# Residue changes in an antibody Fv against a helix-turn-helix regulator

The target is a helix-turn-helix transcriptional regulator from unclassified Mesorhizobium, shown here in a form that may be only one domain of it.

Target sequence: MSAQSVAQQLGLSVRYVHDLLQETGMSFSERVLELRLQSAHRMLSHKHSDMRVSDIALTSGFSDVSYFNRCFRRRFGYTPTSAR

Starting antibody, VH and VL, each chain numbered sequentially from its first residue: VH: QVQLVQSGAEVKKPGSSVKVSCKASGGSLLYHKVSWVRQAPGQGLEWMGWIMMINGPTNYAQKFQGRVIITADESSNTAYMELNSLKSEDTAVYYCAKMESVYDSPESPDFVFVLDIWGQGTMVTVSS VL: DIVLTQTPLSLPVSLGDQASISCRSSQSLVNSDGITGLHWYLQKPGQSPKLLIYKASSRFSGVPDRFSGSGSGTDFTLKISRVEAEDLGVYFCSQGLPDPPMTFGAGTKLELK

The two are predicted to dock like this:
Amino acid sequence: MSAQSVAQQLGLSVRYVHDLLQETGMSFSERVLELRLQSAHRMLSHKHSDMRVSDIALTSGFSDVSYFNRCFRRRFGYTPTSAR
Amino acid sequence: QVQLVQSGAEVKKPGSSVKVSCKASGGSLLYHKVSWVRQAPGQGLEWMGWIMMINGPTNYAQKFQGRVIITADESSNTAYMELNSLKSEDTAVYYCAKMESVYDSPESPDFVFVLDIWGQGTMVTVSS
Amino acid sequence: DIVLTQTPLSLPVSLGDQASISCRSSQSLVNSDGITGLHWYLQKPGQSPKLLIYKASSRFSGVPDRFSGSGSGTDFTLKISRVEAEDLGVYFCSQGLPDPPMTFGAGTKLELK
Repeated sequence: MSAQSVAQQLGLSVRYVHDLLQETGMSFSERVLELRLQSAHRMLSHKHSDMRVSDIALTSGFSDVSYFNRCFRRRFGYTPTSAR
Repeated sequence: QVQLVQSGAEVKKPGSSVKVSCKASGGSLLYHKVSWVRQAPGQGLEWMGWIMMINGPTNYAQKFQGRVIITADESSNTAYMELNSLKSEDTAVYYCAKMESVYDSPESPDFVFVLDIWGQGTMVTVSS
Repeated sequence: DIVLTQTPLSLPVSLGDQASISCRSSQSLVNSDGITGLHWYLQKPGQSPKLLIYKASSRFSGVPDRFSGSGSGTDFTLKISRVEAEDLGVYFCSQGLPDPPMTFGAGTKLELK
């Protein structure tokens, strides 16, 4: 899985994804889920957002909303709905 | 390159409080937790607590519960640690550190925390 | 709280020696998906700690390949194949499992004979 493909999935610039990966000093595969979850949290926190949680999950690169909800809660300690 | 810059050294009297700042530059801390870790002279490292920068949830080590307050200012990309009711044994260097979540793969939802970037440390001396 | 016990506490070496540092945990550091939450930091004199090895054996970016980590469960080892002057300082193991508190070993001082 390349930085270019992840950037496309997440709606991020390739340069932004490269910058984040270089700053962490860790492998790309260890960081992909974090990038997806941060992207989702950003969308959930956006003022006046009317996107459904399921749509945010798909836009953030998750194919399974139940898996997204589990990952999000495990990472942030609250549900996607509560992050609004 | 994210960097954490802490406020300067402080000399305090017993019973007073200290508030140490930790400002990030070169990247956002918004979706990260920031830990505070202290090191008494010649001693090891002691975790004090963390804050999730967004929305401000905190967790404090039991030893410091009731004396430590960790806060965040999202707009300035800055975390703060306040330690109250200072005692001579609180003399230490206080570090902030960025908590990074590390996974094995995109399909493995469990993670561990590392402290990948540390501030330069703030010496706090408590003397009568 | 998870207790990490480092041995030795002081490790005198000559430059070019191999060095080995042990960290033993009071509980398993392997999470439910098999991820290991044991990390190594180096604190050089007058500096803040820096991440060296994470997840028991993964080198952080920029860390020379003379550093290697190994172990699983409760017993972990950091090895330096050929000690250089820049490697001197205090090595801490740490556990970063998701449940607080985060804990550290007491440190191992790597110093010249």

The structures are predicted, and each verdict on binding is computed from them; nothing here has been measured.

## VH tyrosine 31 to tryptophan

Tyr31 sits in CDR-H1, the first heavy-chain loop. What happens to predicted binding when it becomes the larger tryptophan?

The change is less likely to bind, by the model, so the starting design remains the incumbent. Tyr31 lies against the target's Gln38, His41 and Arg42, and its backbone hydrogen-bonds to the target's Arg75. For Trp31 the prediction settles on no reliable placement, so there are no new contacts to compare. Tryptophan's extra bulk may be hard to fit here, but that is only an inference.

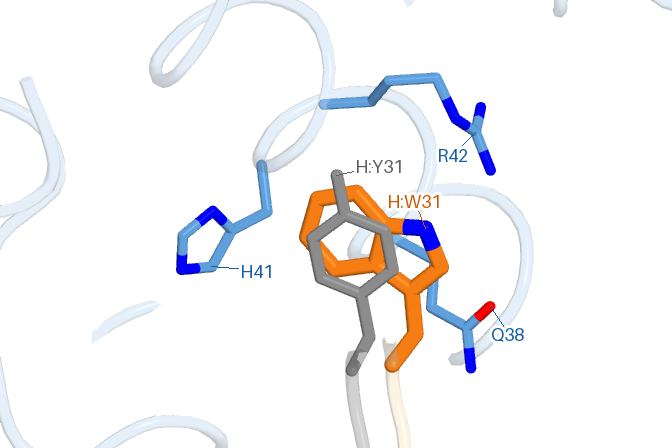
Close-up of VH tyrosine 31 to tryptophan, laid onto the earlier design's pose, with the old side chain in gray, the new one in orange and the target's Gln38, His41 and Arg42 in blue. In every panel, a dashed line is a polar contact in that particular model; the description keeps to bonds found in a majority of the models.

## VH serine 101 to threonine

Ser101 is in CDR-H3, the long third heavy-chain loop, and hydrogen-bonds to the target's Arg75. Does adding one methyl group, while keeping the hydroxyl, help or hurt?

It ranks higher than the incumbent and takes its place. Thr101 keeps the hydrogen bond to Arg75 and now also rests against that residue. The likely benefit is a little more contact surface at no cost in polarity: threonine is serine with a methyl group added.

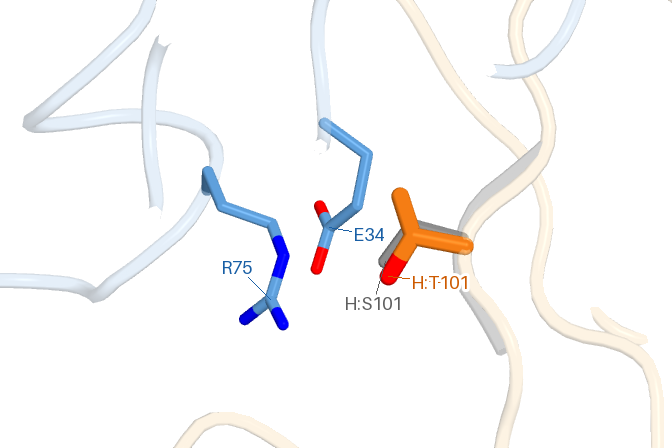
Close-up of VH serine 101 to threonine, with the target's Glu34 and Arg75.

## VH proline 109 to serine

With Thr101 in place, attention moves along CDR-H3 to Pro109, which leans on the target's Tyr67 and Arg74. What if this rigid residue becomes a small, polar serine?

Binding is predicted to improve, and Ser109 joins Thr101 in the incumbent. The gain does not come from Ser109's own contacts, which are only marginal, near Tyr67, Cys71 and Arg74. Instead, two VL residues in CDR-L3 now engage the target's Arg74: Pro98 rests against it and Asp99 forms a salt bridge with it. A smaller, less rigid residue at 109 may make room for that approach.

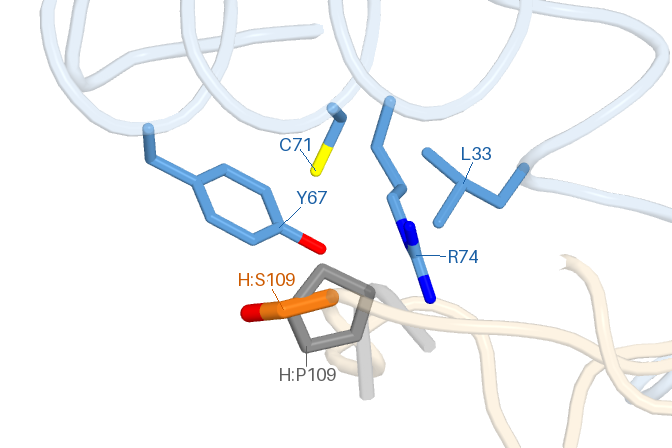
Close-up of VH proline 109 to serine, with the target's Leu33, Tyr67, Cys71 and Arg74.

## VH proline 57 to lysine

Pro57 lies in CDR-H2 and has no lasting contact with the target. Can a long, positively charged lysine find one?

The calculation sees essentially no difference, and the incumbent keeps its proline. Lys57 makes no lasting contact either. Nearby in CDR-H2, Met52 loses its packing against the target's Tyr78, and Asn55 loses a hydrogen bond to the same residue. Those losses leave the ranking level, which suggests that contacts with Tyr78 count for little here.

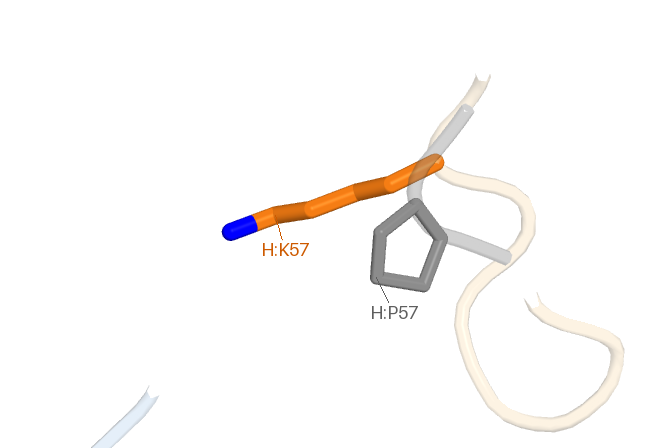
Close-up of VH proline 57 to lysine; no target residue is close enough to be drawn.

## VH glutamate 107 to asparagine

Glu107, in CDR-H3, reaches the target's Tyr67 through a backbone hydrogen bond. Does it matter if its side chain loses the negative charge?

Hardly at all: the change is neither favored nor disfavored, and glutamate stays. Asn107 makes the same backbone hydrogen bond to Tyr67. Because the recorded contact belongs to the backbone, a change of side chain can plausibly leave it intact.

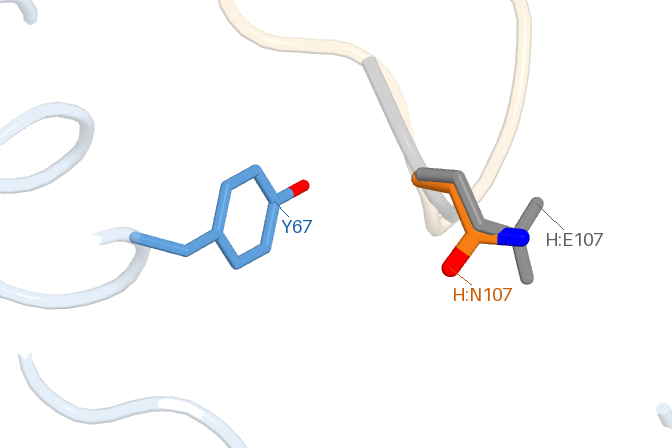
Close-up of VH glutamate 107 to asparagine, with the target's Tyr67.

## VH lysine 33 to arginine, with VH serine 108 to tyrosine

Two changes arrive together. Lys33 in CDR-H1 is only marginally in touch with the target's Arg75, while Ser108 in CDR-H3 makes a backbone hydrogen bond to the target's Tyr67. What does the pair do?

Together they are strongly disfavored by the calculation, and neither is kept. Arg33's side chain gains a hydrogen bond to the backbone of Arg75, but it also brings one positive charge close to another. Tyr108 keeps the backbone bond to Tyr67 while adding considerable bulk. In VL, Lys55 loses its packing against the target's Glu30. Repulsion between like charges may contribute, but the trial cannot divide the blame between the two changes.

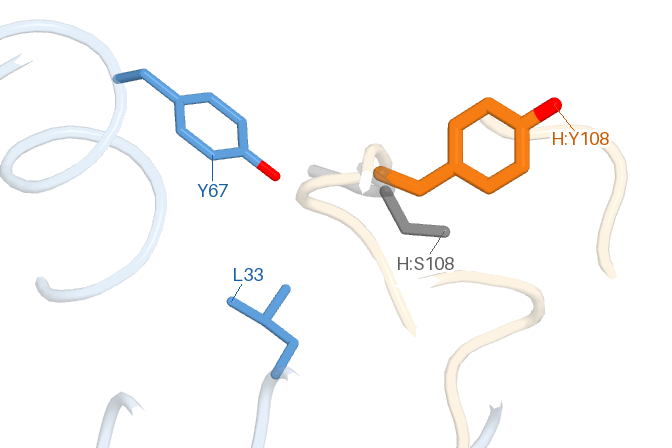
Close-up of VH serine 108 to tyrosine, with the target's Leu33 and Tyr67.

## VH phenylalanine 111 to leucine

Phe111, in CDR-H3, lies across the target's Arg74 and Arg75. Is another hydrophobic side chain, without the aromatic ring, good enough?

Leucine ranks far lower, so the incumbent retains Phe111. Leu111 still touches both arginines, yet VL Asp99 loses its salt bridge with Arg74 and VH Met52 loses its packing against Tyr78. A flat aromatic ring can stack on arginine in a way leucine cannot, which may be part of the reason.

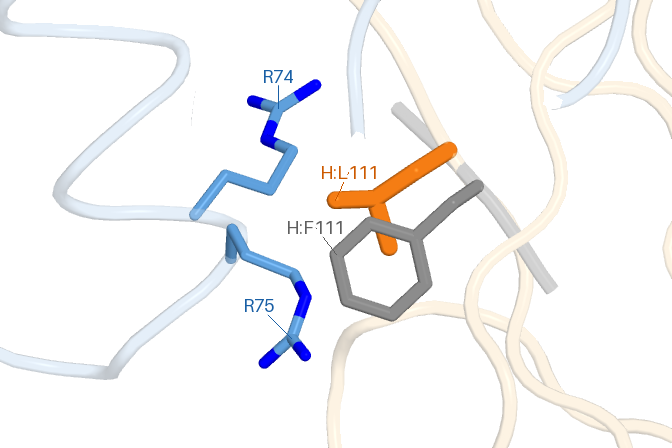
Close-up of VH phenylalanine 111 to leucine, with the target's Arg74 and Arg75.

## VL arginine 59 to lysine

Arg59 sits in CDR-L2, at the margin of the interface near the target's Gly25. Does swapping one positively charged residue for another register?

It makes no appreciable difference to predicted binding, and arginine stays. Lys59 lets go of the slight contact with Gly25, and VL Lys55 loses its packing against the target's Glu30. The positive charge is preserved and there was little contact to lose, which fits the flat result.

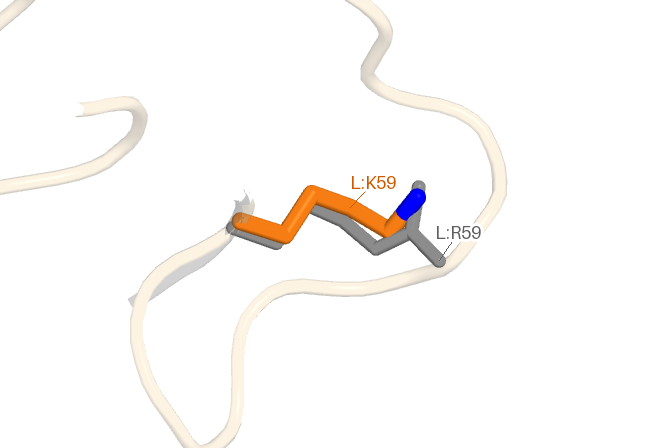
Close-up of VL arginine 59 to lysine; no target residue is close enough to be drawn.

## VH phenylalanine 113 to glutamate, with VL serine 58 to asparagine

Phe113, in CDR-H3, has no lasting contact with the target. VL Ser58, in CDR-L2, only grazes the target's Glu30. What follows from changing both at once?

The pair is expected to enhance affinity, and both changes enter the incumbent beside Thr101 and Ser109. The contacts do not explain why. Glu113 still has no lasting contact, and Asn58 still only grazes Glu30. Some contacts even disappear: Met52 with Tyr78, VL Lys55's packing against Glu30, and VL Ser61's backbone hydrogen bond with Gly25. Neither change can be credited alone.

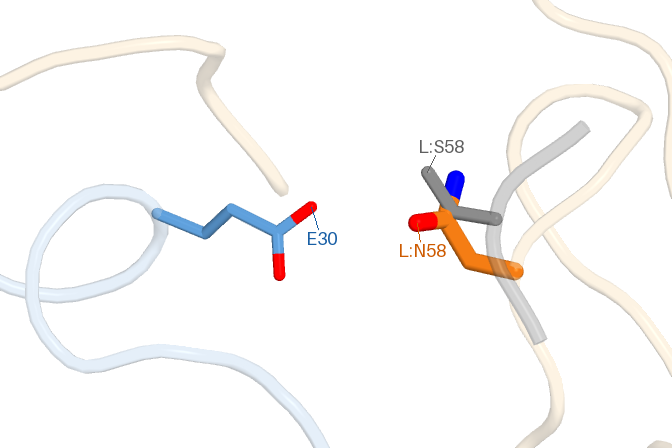
Close-up of VL serine 58 to asparagine, with the target's Glu30.

## VH proline 106 to tyrosine

Pro106, in CDR-H3, nestles against the target's Ser29 and Val32, and its backbone hydrogen-bonds to Tyr67. Would a large aromatic residue fill this spot better?

Tyrosine is predicted to impair binding, and proline remains. Tyr106 keeps both the backbone bond and the contact with Val32, but it trades Ser29 for the target's Met1. The compact proline may simply suit the space better than a bulky ring.

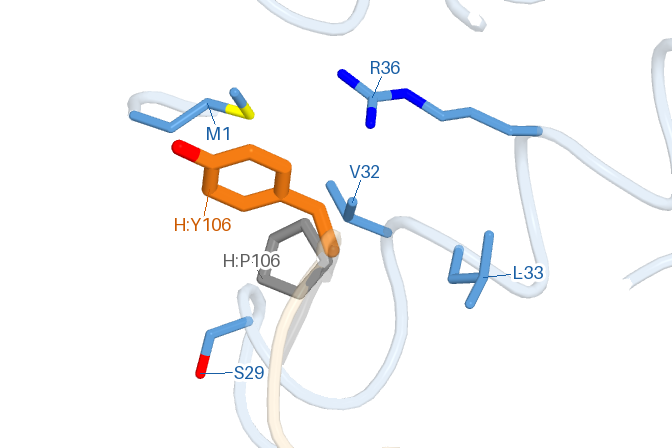
Close-up of VH proline 106 to tyrosine, with the target's Met1, Ser29, Val32, Leu33 and Arg36.

## VL tyrosine 54 to arginine

Tyr54 is a VL framework residue beside CDR-L2. It packs against the target's Met26 and Glu30, and also hydrogen-bonds to Glu30. Could a positively charged arginine pair with that glutamate instead?

No such pairing appears, and the change ranks far below the incumbent, which keeps Tyr54. Arg54 has no lasting contact with the target, and the whole antibody is predicted to dock differently. Losing a residue that combines an aromatic ring with a hydroxyl may undermine the original arrangement.

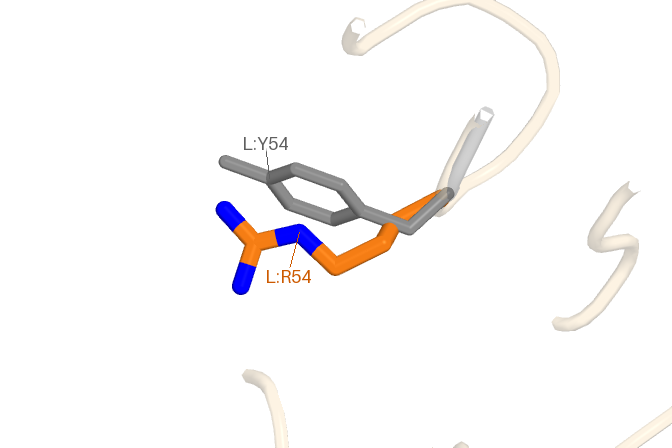
Close-up of VL tyrosine 54 to arginine, with the old binder laid onto the new pose; no target residue is close enough to be drawn.

## VH tyrosine 31 to isoleucine, with VH isoleucine 54 to serine

Tyr31 is changed again, this time alongside Ile54 in CDR-H2, which packs against the target's His41. Can the pair compensate for each other?

The double change is less likely to bind, by the model, and both original residues stay. Ile31 makes backbone hydrogen bonds to Gln38 and Arg75 and touches Gln38, His41 and Phe76, but no longer Arg42. Ser54 has only a faint contact with His41. Less hydrophobic surface against His41 is a plausible cost at position 54, though the two effects cannot be separated.

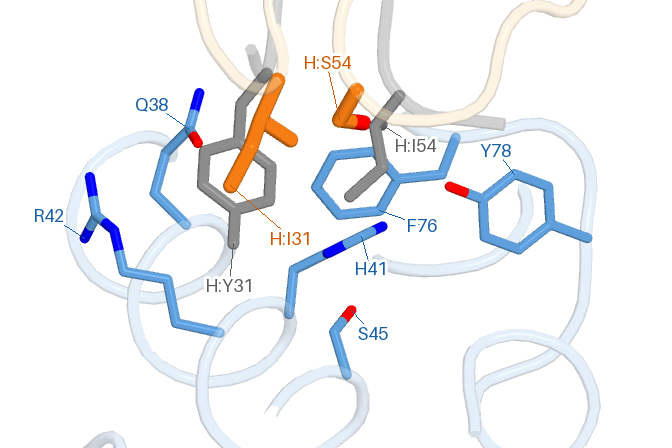
Close-up of VH tyrosine 31 to isoleucine and VH isoleucine 54 to serine, with the target's Gln38, His41, Arg42, Ser45, Phe76 and Tyr78.

## VH phenylalanine 111 to leucine, on the updated incumbent

The incumbent now carries Glu113 and VL Asn58, which it lacked when leucine was first tried at 111. Does the new background rescue it?

It does not: leucine is again disfavored by the calculation, though less severely than before. Leu111 touches Arg74 and Arg75 as Phe111 does, and Met52 and Pro57 in CDR-H2 even gain contacts with the target's Tyr78. These extras do not make up for the change, which again fits a preference for an aromatic ring beside the arginines.

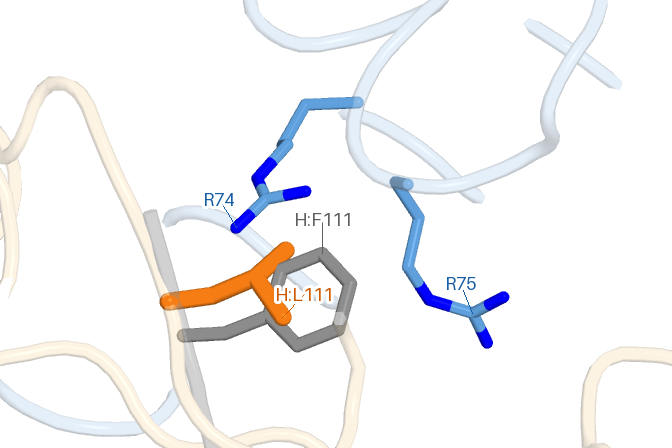
Close-up of VH phenylalanine 111 to leucine on the later background, with the target's Arg74 and Arg75.

## VH tyrosine 31 to asparagine

What if Tyr31 gives way to a small, polar side chain?

Asparagine is expected to reduce affinity, so tyrosine stays. Asn31 hydrogen-bonds to Gln38 and keeps the backbone bond to Arg75, but its packing shrinks to Gln38 alone, without His41 and Arg42. The new polar contact probably does not repay the lost surface.

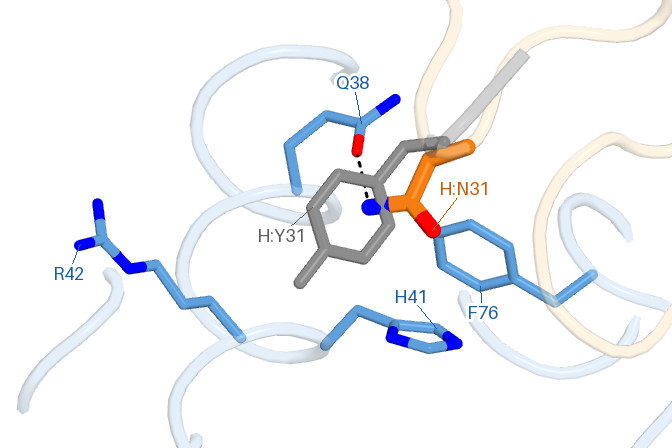
Close-up of VH tyrosine 31 to asparagine, with the target's Gln38, His41, Arg42 and Phe76.

## VH phenylalanine 111 to valine

Valine is smaller still than leucine. How does it fare at 111?

It falls far below the incumbent, and phenylalanine is retained. Val111 reaches Arg74 but not Arg75, while Asn55 and Pro57 pick up contacts with Tyr78. The short side chain probably covers too little of the arginine pair, and the gains at Tyr78 again fail to compensate.

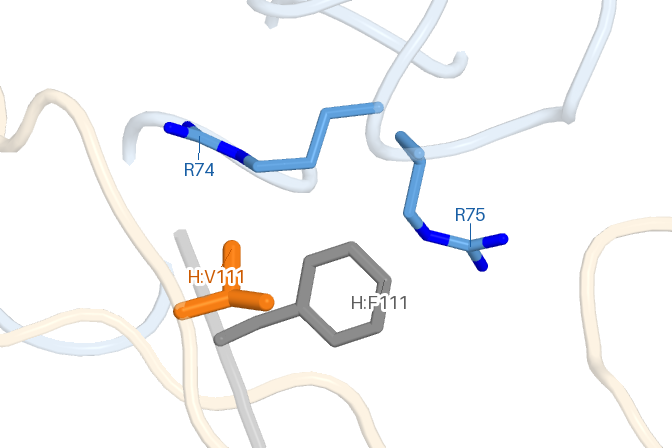
Close-up of VH phenylalanine 111 to valine, with the target's Arg74 and Arg75.

## The best design and what this target wants

The overall best design carries VH Thr101, Ser109 and Glu113 with VL Asn58. It ranks far above the starting antibody, although its predicted interface is held with only moderate confidence.

Final antibody, VH and VL: VH: QVQLVQSGAEVKKPGSSVKVSCKASGGSLLYHKVSWVRQAPGQGLEWMGWIMMINGPTNYAQKFQGRVIITADESSNTAYMELNSLKSEDTAVYYCAKMETVYDSPESSDFVEVLDIWGQGTMVTVSS VL: DIVLTQTPLSLPVSLGDQASISCRSSQSLVNSDGITGLHWYLQKPGQSPKLLIYKASNRFSGVPDRFSGSGSGTDFTLKISRVEAEDLGVYFCSQGLPDPPMTFGAGTKLELK

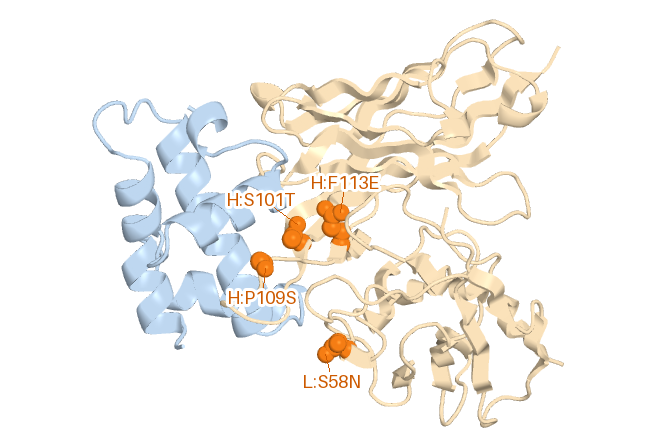
The whole final complex, with the target in pale blue, the binder in pale orange and the side chains that differ from the start as orange spheres.

The predictions favor an aromatic residue at VH 111, against the target's Arg74 and Arg75: leucine and valine both rank lower. At VH 31, beside Gln38, His41 and Arg42, they favor tyrosine over tryptophan and asparagine, and over isoleucine in a paired change. At VL 54, tyrosine suits Met26 and Glu30, and arginine is best avoided.

Within CDR-H3, a small hydroxyl-bearing residue suits position 101 beside Arg75, with threonine preferred to serine. Serine is preferred to proline at 109, where acidic VL Asp99 can then reach Arg74. Compact proline is preferred to tyrosine at 106.

Other lessons are looser. Glutamate at VH 113 and asparagine at VL 58 are favored only as a pair, and arginine at VH 33 with tyrosine at VH 108 is disfavored only as a pair. VH 57, VH 107 and VL 59 tolerate the single changes tried. Overall, the predictions favor keeping the aromatic anchors, matching charge to the target's arginines and glutamates, and not counting on extra contacts with Tyr78 to make up for a weakened anchor.